# Side-chain replacements in a nanobody against a DUF4258 protein

The binder, a nanobody, covered a surface of helices, strands and loops on a DUF4258 domain-containing protein from unclassified Euryarchaeota. All structures and binding effects described here came from modelling, and none was measured experimentally.

Target sequence: MIIYKDLKKLKEDVTKLIQDSQYIIQWHHIKPLHPEIEKIDVISTLLYGKYAVDKHVEWRYLSWSKLTLRKKLVRVVFEVRKNNGKKIIVVTAFEEE

Starting nanobody: EVQLVESGGGLVQPGGSLRLSCTASGMISDANLMGWYRQAPGNQRELAATIFPTGIPFYADSVKGRFTISRDKNTVYLQMNSLKPEDTAVYYCHLLEVLDEFSADQYWGQGTQVTVSS

Predicted complex (target, then binder):
């Protein structure tokens, strides 16, 4: 797990990792509970959303935006892991009212 | 206000190709998403393909492997190969212009007819 001290650096790294296709979205986790979430919702939120650190898990991050055609807030929960290079792991994503 | 200028539709035989283009005028924001939705008679408008300024594309399953979206700044291109009668629709250029994390403007082109018929 990679811990970021600066959320601006995190967003820069996430942008590069997305451009390089270095991400995994755990759809088996997301679709059963949140079938409305599409890949475009996740990627647009990671690229254009606001960022924060998870209150309980210091190596987990949140991003959120209200950019979908459904005009609902989308929240993405993710980590950055390093095995053979950095990779984004999207743990879950969902809509809020 | 942003205007979208579309071109490239037409009539082709099954297996043929078309190339659509769309240019956004007056666009200022670097945070956006541009592409095409399509609508066949009696159906809802659906996403065909869209692309970020970074070049990251997204395709509907029905067009994957046949359509290629590309982008040069404020102009997007949709190369449509191996066209099927099921691709017959009005294709609308779409721009999502991000203002901040919680608001965006949407713009739609007037639509261009694509007809795939013998």
């Amino acid at each position: 797990m990679i811990i970021y001290k600066d959320l601006k650096k995190l967003k820069e790294d996430v942008t590069k990792l997305i451009q390089d296709s270095q991400y995994i979205i755990q759809w088996h986790h997301i679709k059963p509970l949140h079938p409305e979430i599409e890949k475009i919702d996740v990627i647009s939120t990671l690229l254009y959303g606001k960022y924060a650190v998870d209150k309980h898990v210091e190596w987990r991050y949140l991003s959120w935006s209200k950019l979908t055609l459904r005009k609902k807030l989308v929240r993405v929960v993710f980590e950055v892991r390093k095995n053979n290079g950095k990779k984004i792991i999207v743990v879950t994503a969902f809509e809020e009212e | 206000e942003v205007q979208l200028v579309e071109s490239g539709g037409g009539l082709v035989q099954p297996g043929g190709s078309l190339r659509l283009s769309c240019t956004a005028s007056g666009m200022i924001s670097d945070a956006n998403l541009m592409g095409w939705y399509r609508q066949a008679p009696g159906n809802q408008r659906e996403l065909a393909a869209t692309i970020f300024p970074t070049g990251i594309p997204f395709y509907a399953d029905s067009v994957k492997g046949r359509f290629t979206i590309s982008r040069d700044k404020n102009t997007v291109y949709l190369q449509m190969n191996s066209l099927k009668p099921e691709d017959t629709a009005v294709y609308y250029c779409h721009l999502l212009e991000v203002l901040d994390e919680f608001s965006a403007d949407q713009y739609w082109g007037q639509g261009t007819q694509v007809t795939v018929s013998s």

Numbering runs sequentially along each chain rather than by an antibody scheme. At the start, the binder's CDR2 loop lay against helical target residues, including I18, Q19, I40, I43 and L47. CDR1 touched target I40 and Y48, and CDR3 reached target K50 and the stretch from W64 to L73. Every replacement was in the binder, and each variant was made from and compared with the baseline, the best design up to that point.

Variant 1. L33R replaced a CDR1 leucine that rested on target I40. The variant was predicted to bind more tightly and became the baseline. Arginine still lay against I40, which its long aliphatic stem can do while leaving a polar tip free, but that unchanged contact did not explain the gain.

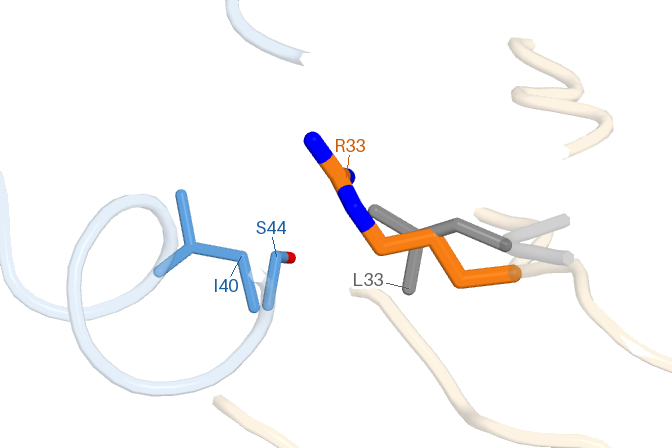
L33R beside target I40 and S44, with the old side chain in gray, the new one in orange and target residues in blue. The close-ups each come from a single predicted structure, whose polar contacts are dashed; a bond that most other predictions lack is treated as absent in the text.

Variant 2. N32L and F58E changed a CDR1 asparagine with a backbone hydrogen bond to target Y48 and a CDR2 phenylalanine lying on target K39, I40 and I43. Predicted binding was much weaker, and both were dropped. No reliable binding arrangement emerged. A carboxylate against two isoleucines was a plausible cause, though N32L could have contributed.

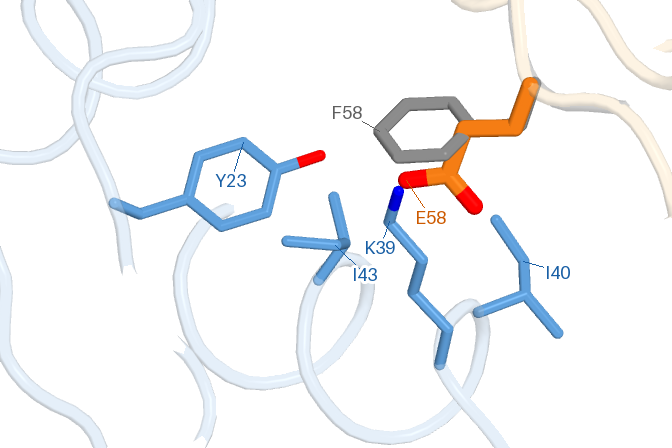
F58E, superimposed on the earlier pose, with target Y23, K39, I40 and I43.

Variant 3. N32W and F58V altered the same positions, facing target Y48 and the K39, I40 and I43 patch. This pair was predicted to bind much more tightly and was carried forward. Both new residues kept the old contacts. Elsewhere, binder R33 gained a hydrogen bond to the backbone of target L67, and binder H94 met target L69. The nanobody may have seated better overall, but neither replacement could be credited separately.

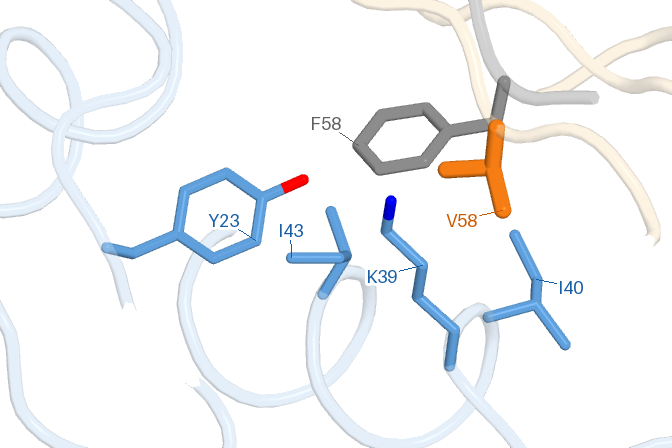
F58V next to target Y23, K39, I40 and I43.

Variant 4. F52V shortened a CDR2 side chain nestled among target I43, S44, L47 and Y48, while S103Y enlarged a CDR3 residue that only grazed target K66 and L67. The model predicted far weaker binding, so the baseline stood. The complex could not be placed with confidence. Valine probably filled too little of the ring's space, although the added tyrosine might also have interfered.

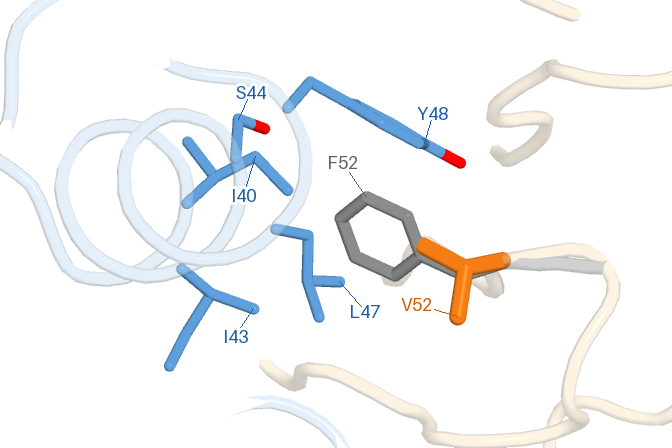
F52V, overlaid on the earlier pose, among target I40, I43, S44, L47 and Y48.

Variant 5. Q106G removed a CDR3 side chain that leaned on target L69. The variant was predicted to bind much more weakly and was set aside. Glycine made no stable contact, and the nanobody shifted. Binder Y59 and D61 found target K39 and binder L96 met target T68, but CDR1 lost its hydrogen bonds to target S44, Y48 and L67. Lost packing or a more flexible backbone may have unsettled the pose.

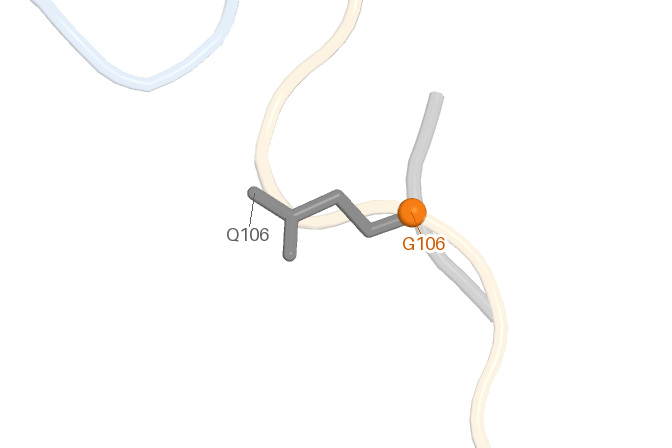
Q106G, with the old binder superimposed on the new pose and no target residue near enough to draw.

Variant 6. R33V, I56H, H94F and F102K came together. Binder R33 had touched target I40 and hydrogen-bonded to S44 and the L67 backbone. Binder I56 had covered target I18, Q19 and L47, binder H94 target L69, and binder F102 target K50 and W64 through K66. Much weaker binding was predicted, and none was kept. V33 and F94 touched target I40, and H56 formed hydrogen bonds to target I18 and Y23, but K102 barely reached the target. Losing both the arginine's bonds and the ring at 102 probably outweighed these additions.

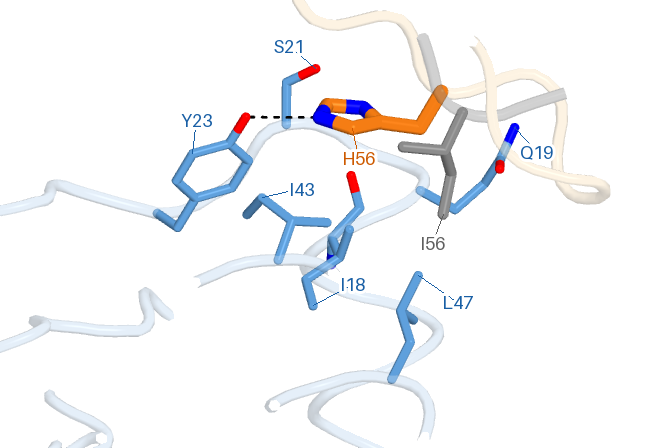
I56H with target I18, Q19, S21, Y23, I43 and L47.

Variant 7. P53D and V58I replaced a CDR2 proline that scarcely touched target Y48 and the valine on target K39, I40 and I43. The result was predicted to bind more tightly and took over as baseline. D53 hydrogen-bonded to target Y48, I58 kept the valine's partners, and binder Q106 gained a bond to the backbone of target T68. The polar contact, the slightly larger hydrophobe or both may have helped.

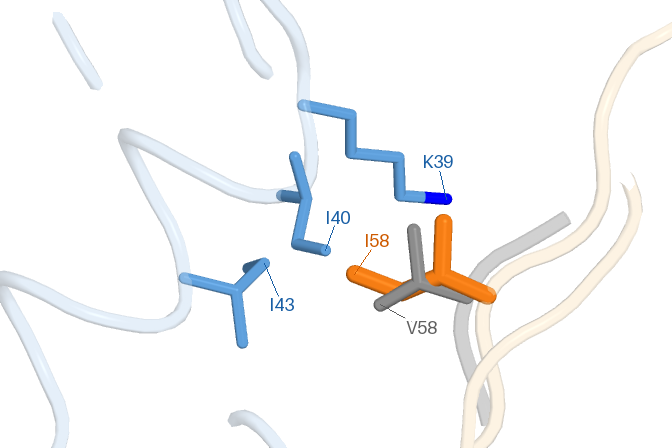
V58I against target K39, I40 and I43.

Variant 8. I58F restored the original ring facing target K39, I40 and I43, and A104W enlarged a CDR3 alanine that brushed target L67. Binding was predicted to be weaker, leaving the baseline in place. W104 spread over target L67, T68, L69 and K71 and bonded to the K66 backbone. However, F58 missed target I43, binder R33 lost its bond to target L67, and binder F102 left target L73. The extra bulk seemed to displace existing contacts.

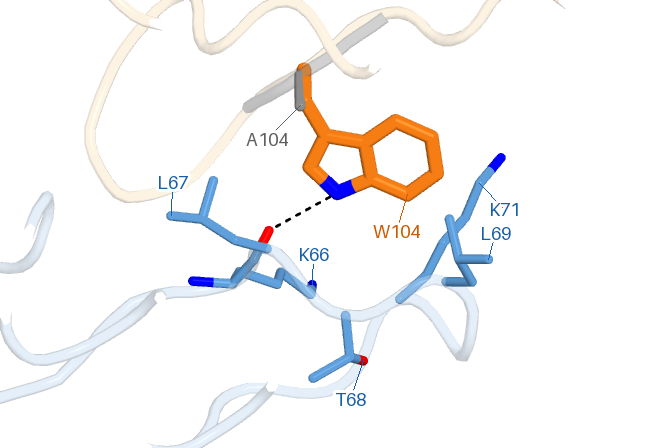
A104W alongside target K66, L67, T68, L69 and K71.

Variant 9. F52Y added a hydroxyl to the ring among target I43, S44, L47 and Y48. Q106Y replaced a glutamine that lay on target L69 and bonded to the T68 and L69 backbones. This variant was predicted to bind more weakly and was not retained. Y52 kept its packing and added hydrogen bonds to target I40 and S44, while Y106 reached target K71 but lost the L69 bond. That loss, or the cost of burying a hydroxyl, might have been responsible.

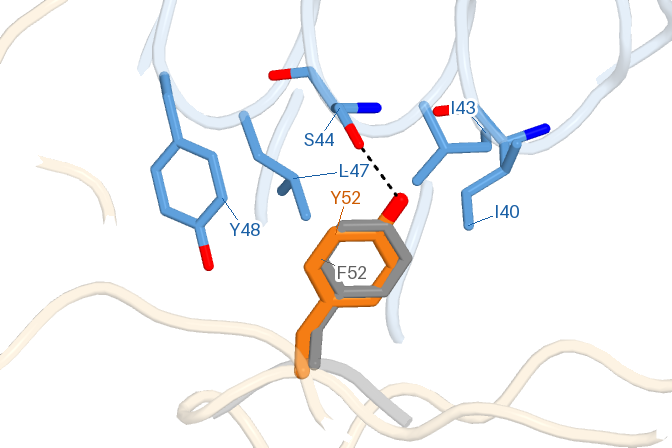
F52Y surrounded by target I40, I43, S44, L47 and Y48.

Variant 10. A31K lengthened a CDR1 residue resting on target Y48. Predicted binding was essentially unchanged, and the baseline kept its alanine. Lysine touched the same tyrosine and nothing more, suggesting that its charged end found no useful partner.

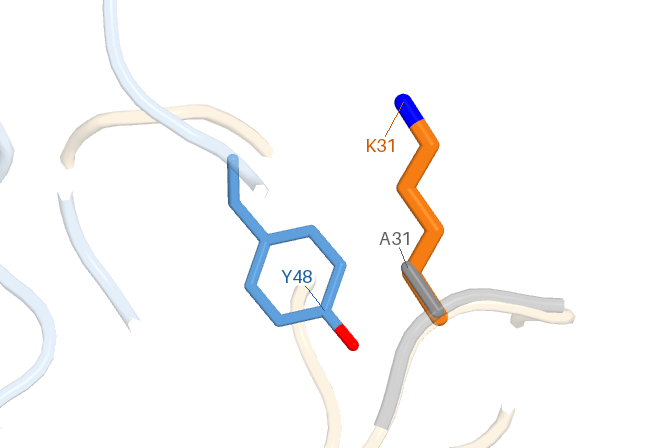
A31K beside target Y48.

Variant 11. D53S and L96S replaced the aspartate bonded to target Y48 and a CDR3 leucine in marginal contact with target L67 and T68. The prediction was for weaker binding, and both were discarded. S53 still bonded to target Y48, but binder R33 lost its bonds to target S44 and L67, and binder Q106 its bond to target T68. Either original residue may have helped position those neighbours.

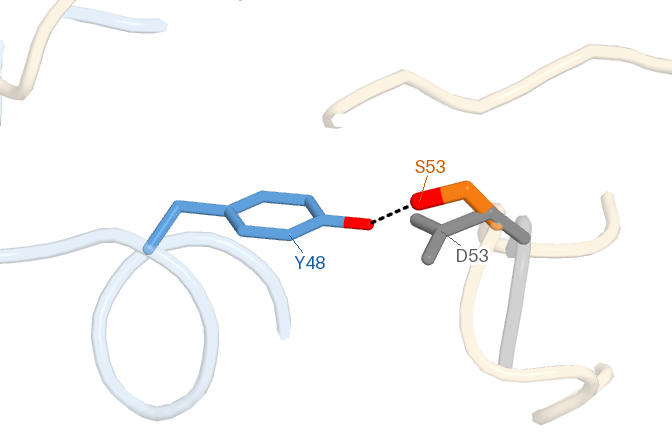
D53S next to target Y48.

Variant 12. T54V exchanged a hydroxyl for a methyl on a CDR2 residue that only skimmed target Q19 and L47. It was predicted to bind about as tightly as the baseline, which remained. Valine settled on target L47 and made a backbone hydrogen bond to Q19, apparently too little to matter alone.

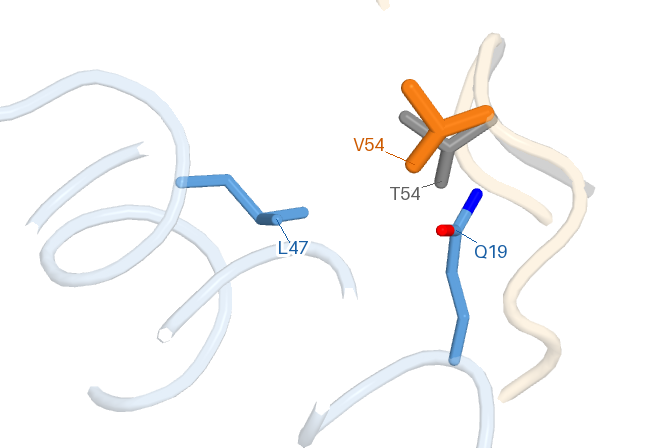
T54V with target Q19 and L47.

Variant 13. F52L put an aliphatic side chain in place of the ring contacting target I43, S44, L47 and Y48. Binding weakened sharply in the prediction, and phenylalanine stayed. Leucine reached only target Y48, and binder R33, F102 and Q106 each lost a contact too. Being hydrophobic was evidently insufficient here. The broad, flat ring probably filled the site and steadied the rest of the interface.

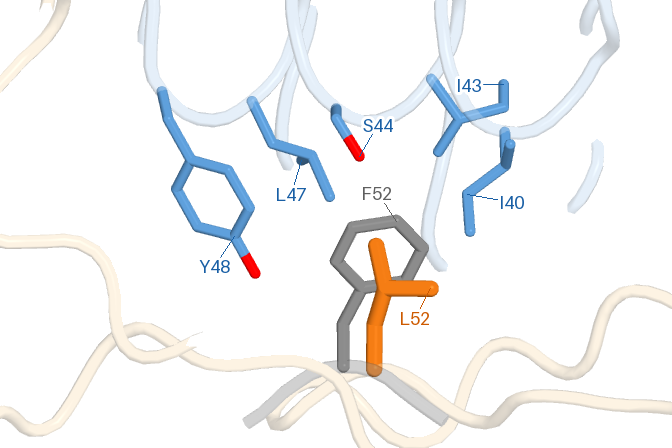
F52L amid target I40, I43, S44, L47 and Y48.

Variant 14. A31K and T54V returned, at target Y48 and near target Q19 and L47 respectively, joined by I56V and E101P. Binder I56 had covered target I18, Q19 and L47, while binder E101 lay on target G49 and K50 and shared a backbone hydrogen bond with K66. The combination was predicted to bind more tightly and became the baseline. V54 now covered target L47 in place of residue 56. P101 kept the backbone bond and packed on target Y48 and G49, perhaps also stiffening CDR3. Because A31K and T54V had each been neutral, the gain probably involved I56V, E101P or an interplay among the four.

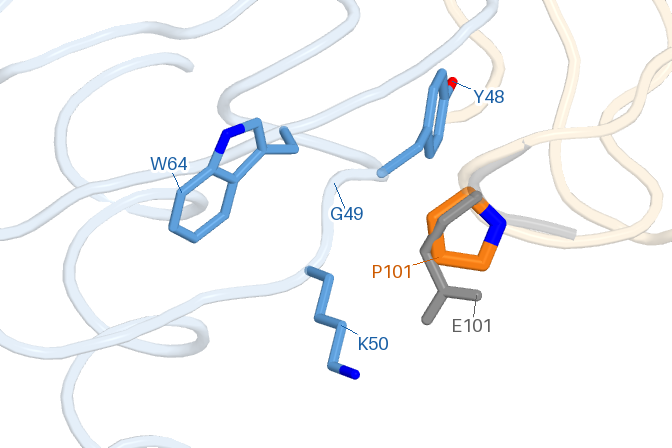
E101P near target Y48, G49, K50 and W64.

Variant 15. R33E reversed the charge of the residue touching target I40, S44 and L67, and F102I replaced the ring lying across target K50, W64, S65, K66 and L73. The pair was predicted to bind more weakly and was dropped. E33 barely met target I40, and I102 retained only target K66. Glutamate cannot donate arginine's hydrogen bonds and isoleucine covers less surface, so either could have accounted for the decline.

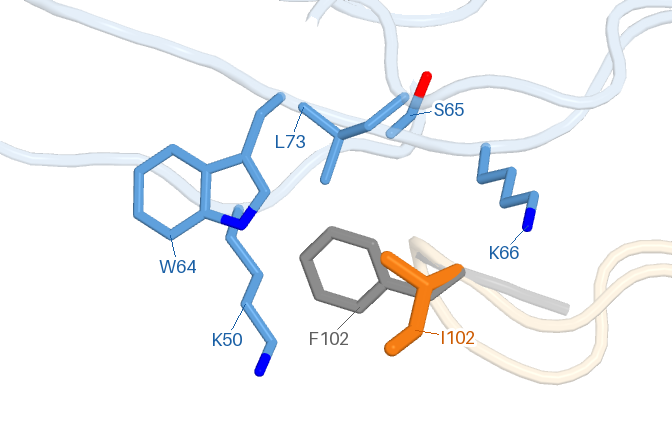
F102I with target K50, W64, S65, K66 and L73.

Variant 16. R33H, V54S, D100M and P101Y were combined. Binder R33 had bridged target I40, S44 and L67, and binder V54 had contacted target Q19 and L47. Binder D100 had grazed target L67, and binder P101 had engaged target Y48, G49 and K66. Predicted binding fell steeply, and the baseline held. H33 kept only target I40, S54 hardly touched the target, and neither M100 nor Y101 made lasting contact. Binder F102 took over the backbone bond to target K66, suggesting that CDR3 had slipped as the other loops lost their hold.

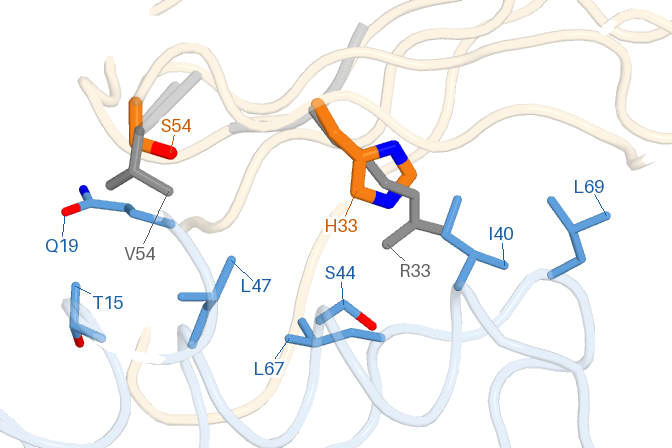
R33H and V54S with target T15, Q19, I40, S44, L47, L67 and L69.

Variant 17. W32V and D53M changed two residues hydrogen-bonded to target Y48. F52W enlarged the ring among target I43, S44, L47 and Y48, and V56W the valine on target I18 and Q19. The variant was predicted to bind far more weakly and was not adopted. Its pose was too uncertain to assign contacts. Two tryptophans may have crowded CDR2, but the four effects could not be separated.

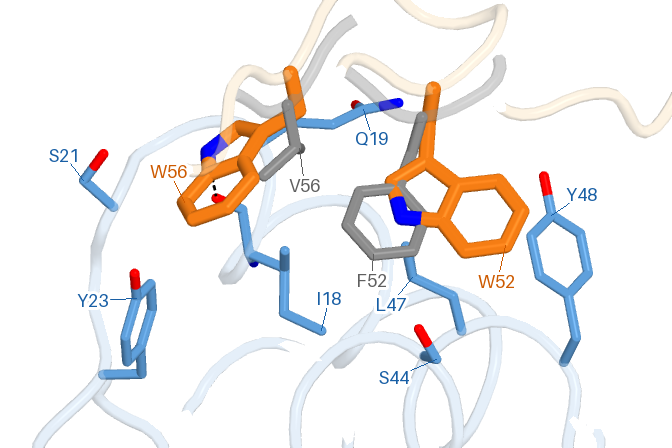
F52W and V56W, laid over the earlier pose, with target I18, Q19, S21, Y23, S44, L47 and Y48.

Variant 14 was the best design overall, carrying A31K, N32W, L33R, P53D, T54V, I56V, F58I and E101P. Its interface was modelled with confidence, and it was predicted to bind much more tightly than the starting nanobody.

Final nanobody: EVQLVESGGGLVQPGGSLRLSCTASGMISDKWRMGWYRQAPGNQRELAATIFDVGVPIYADSVKGRFTISRDKNTVYLQMNSLKPEDTAVYYCHLLEVLDPFSADQYWGQGTQVTVSS

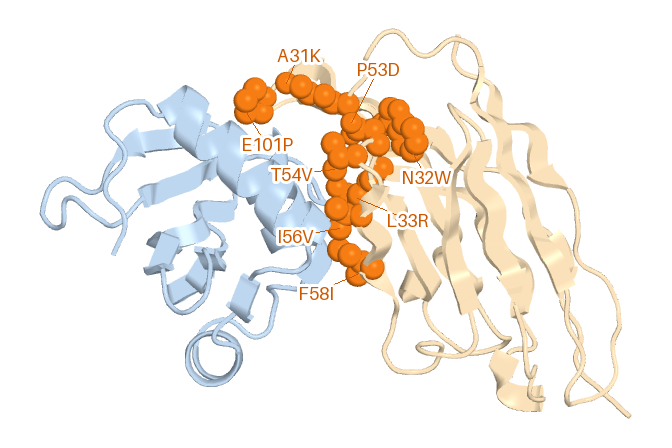
The final complex, with the target pale blue, the binder pale orange and side chains that differ from the start as orange spheres.

On the target's helices, the predictions favored phenylalanine at binder position 52, against target I43, S44, L47 and Y48. Around it they favored compact aliphatic residues, with isoleucine at 58 on target I40 and I43 and valines at 54 and 56 near target Q19. Arginine suited binder position 33, where it could lie on target I40 while bonding to S44 and the L67 backbone. Target Y48 was met by binder W32, D53 and P101, although these were only introduced alongside other replacements. In CDR3, the preferred designs kept a backbone bond to target K66, an aromatic ring at 102 and glutamine at 106 on target L69.

The predictions argued most directly against leucine at binder position 52 and glycine at 106. Combined replacements also cautioned against other substitutes at 52, acidic residues at 33 or 58, and giving up R33 or F102. Added bulk and new hydrogen bonds brought no predicted benefit when established contacts were lost with them.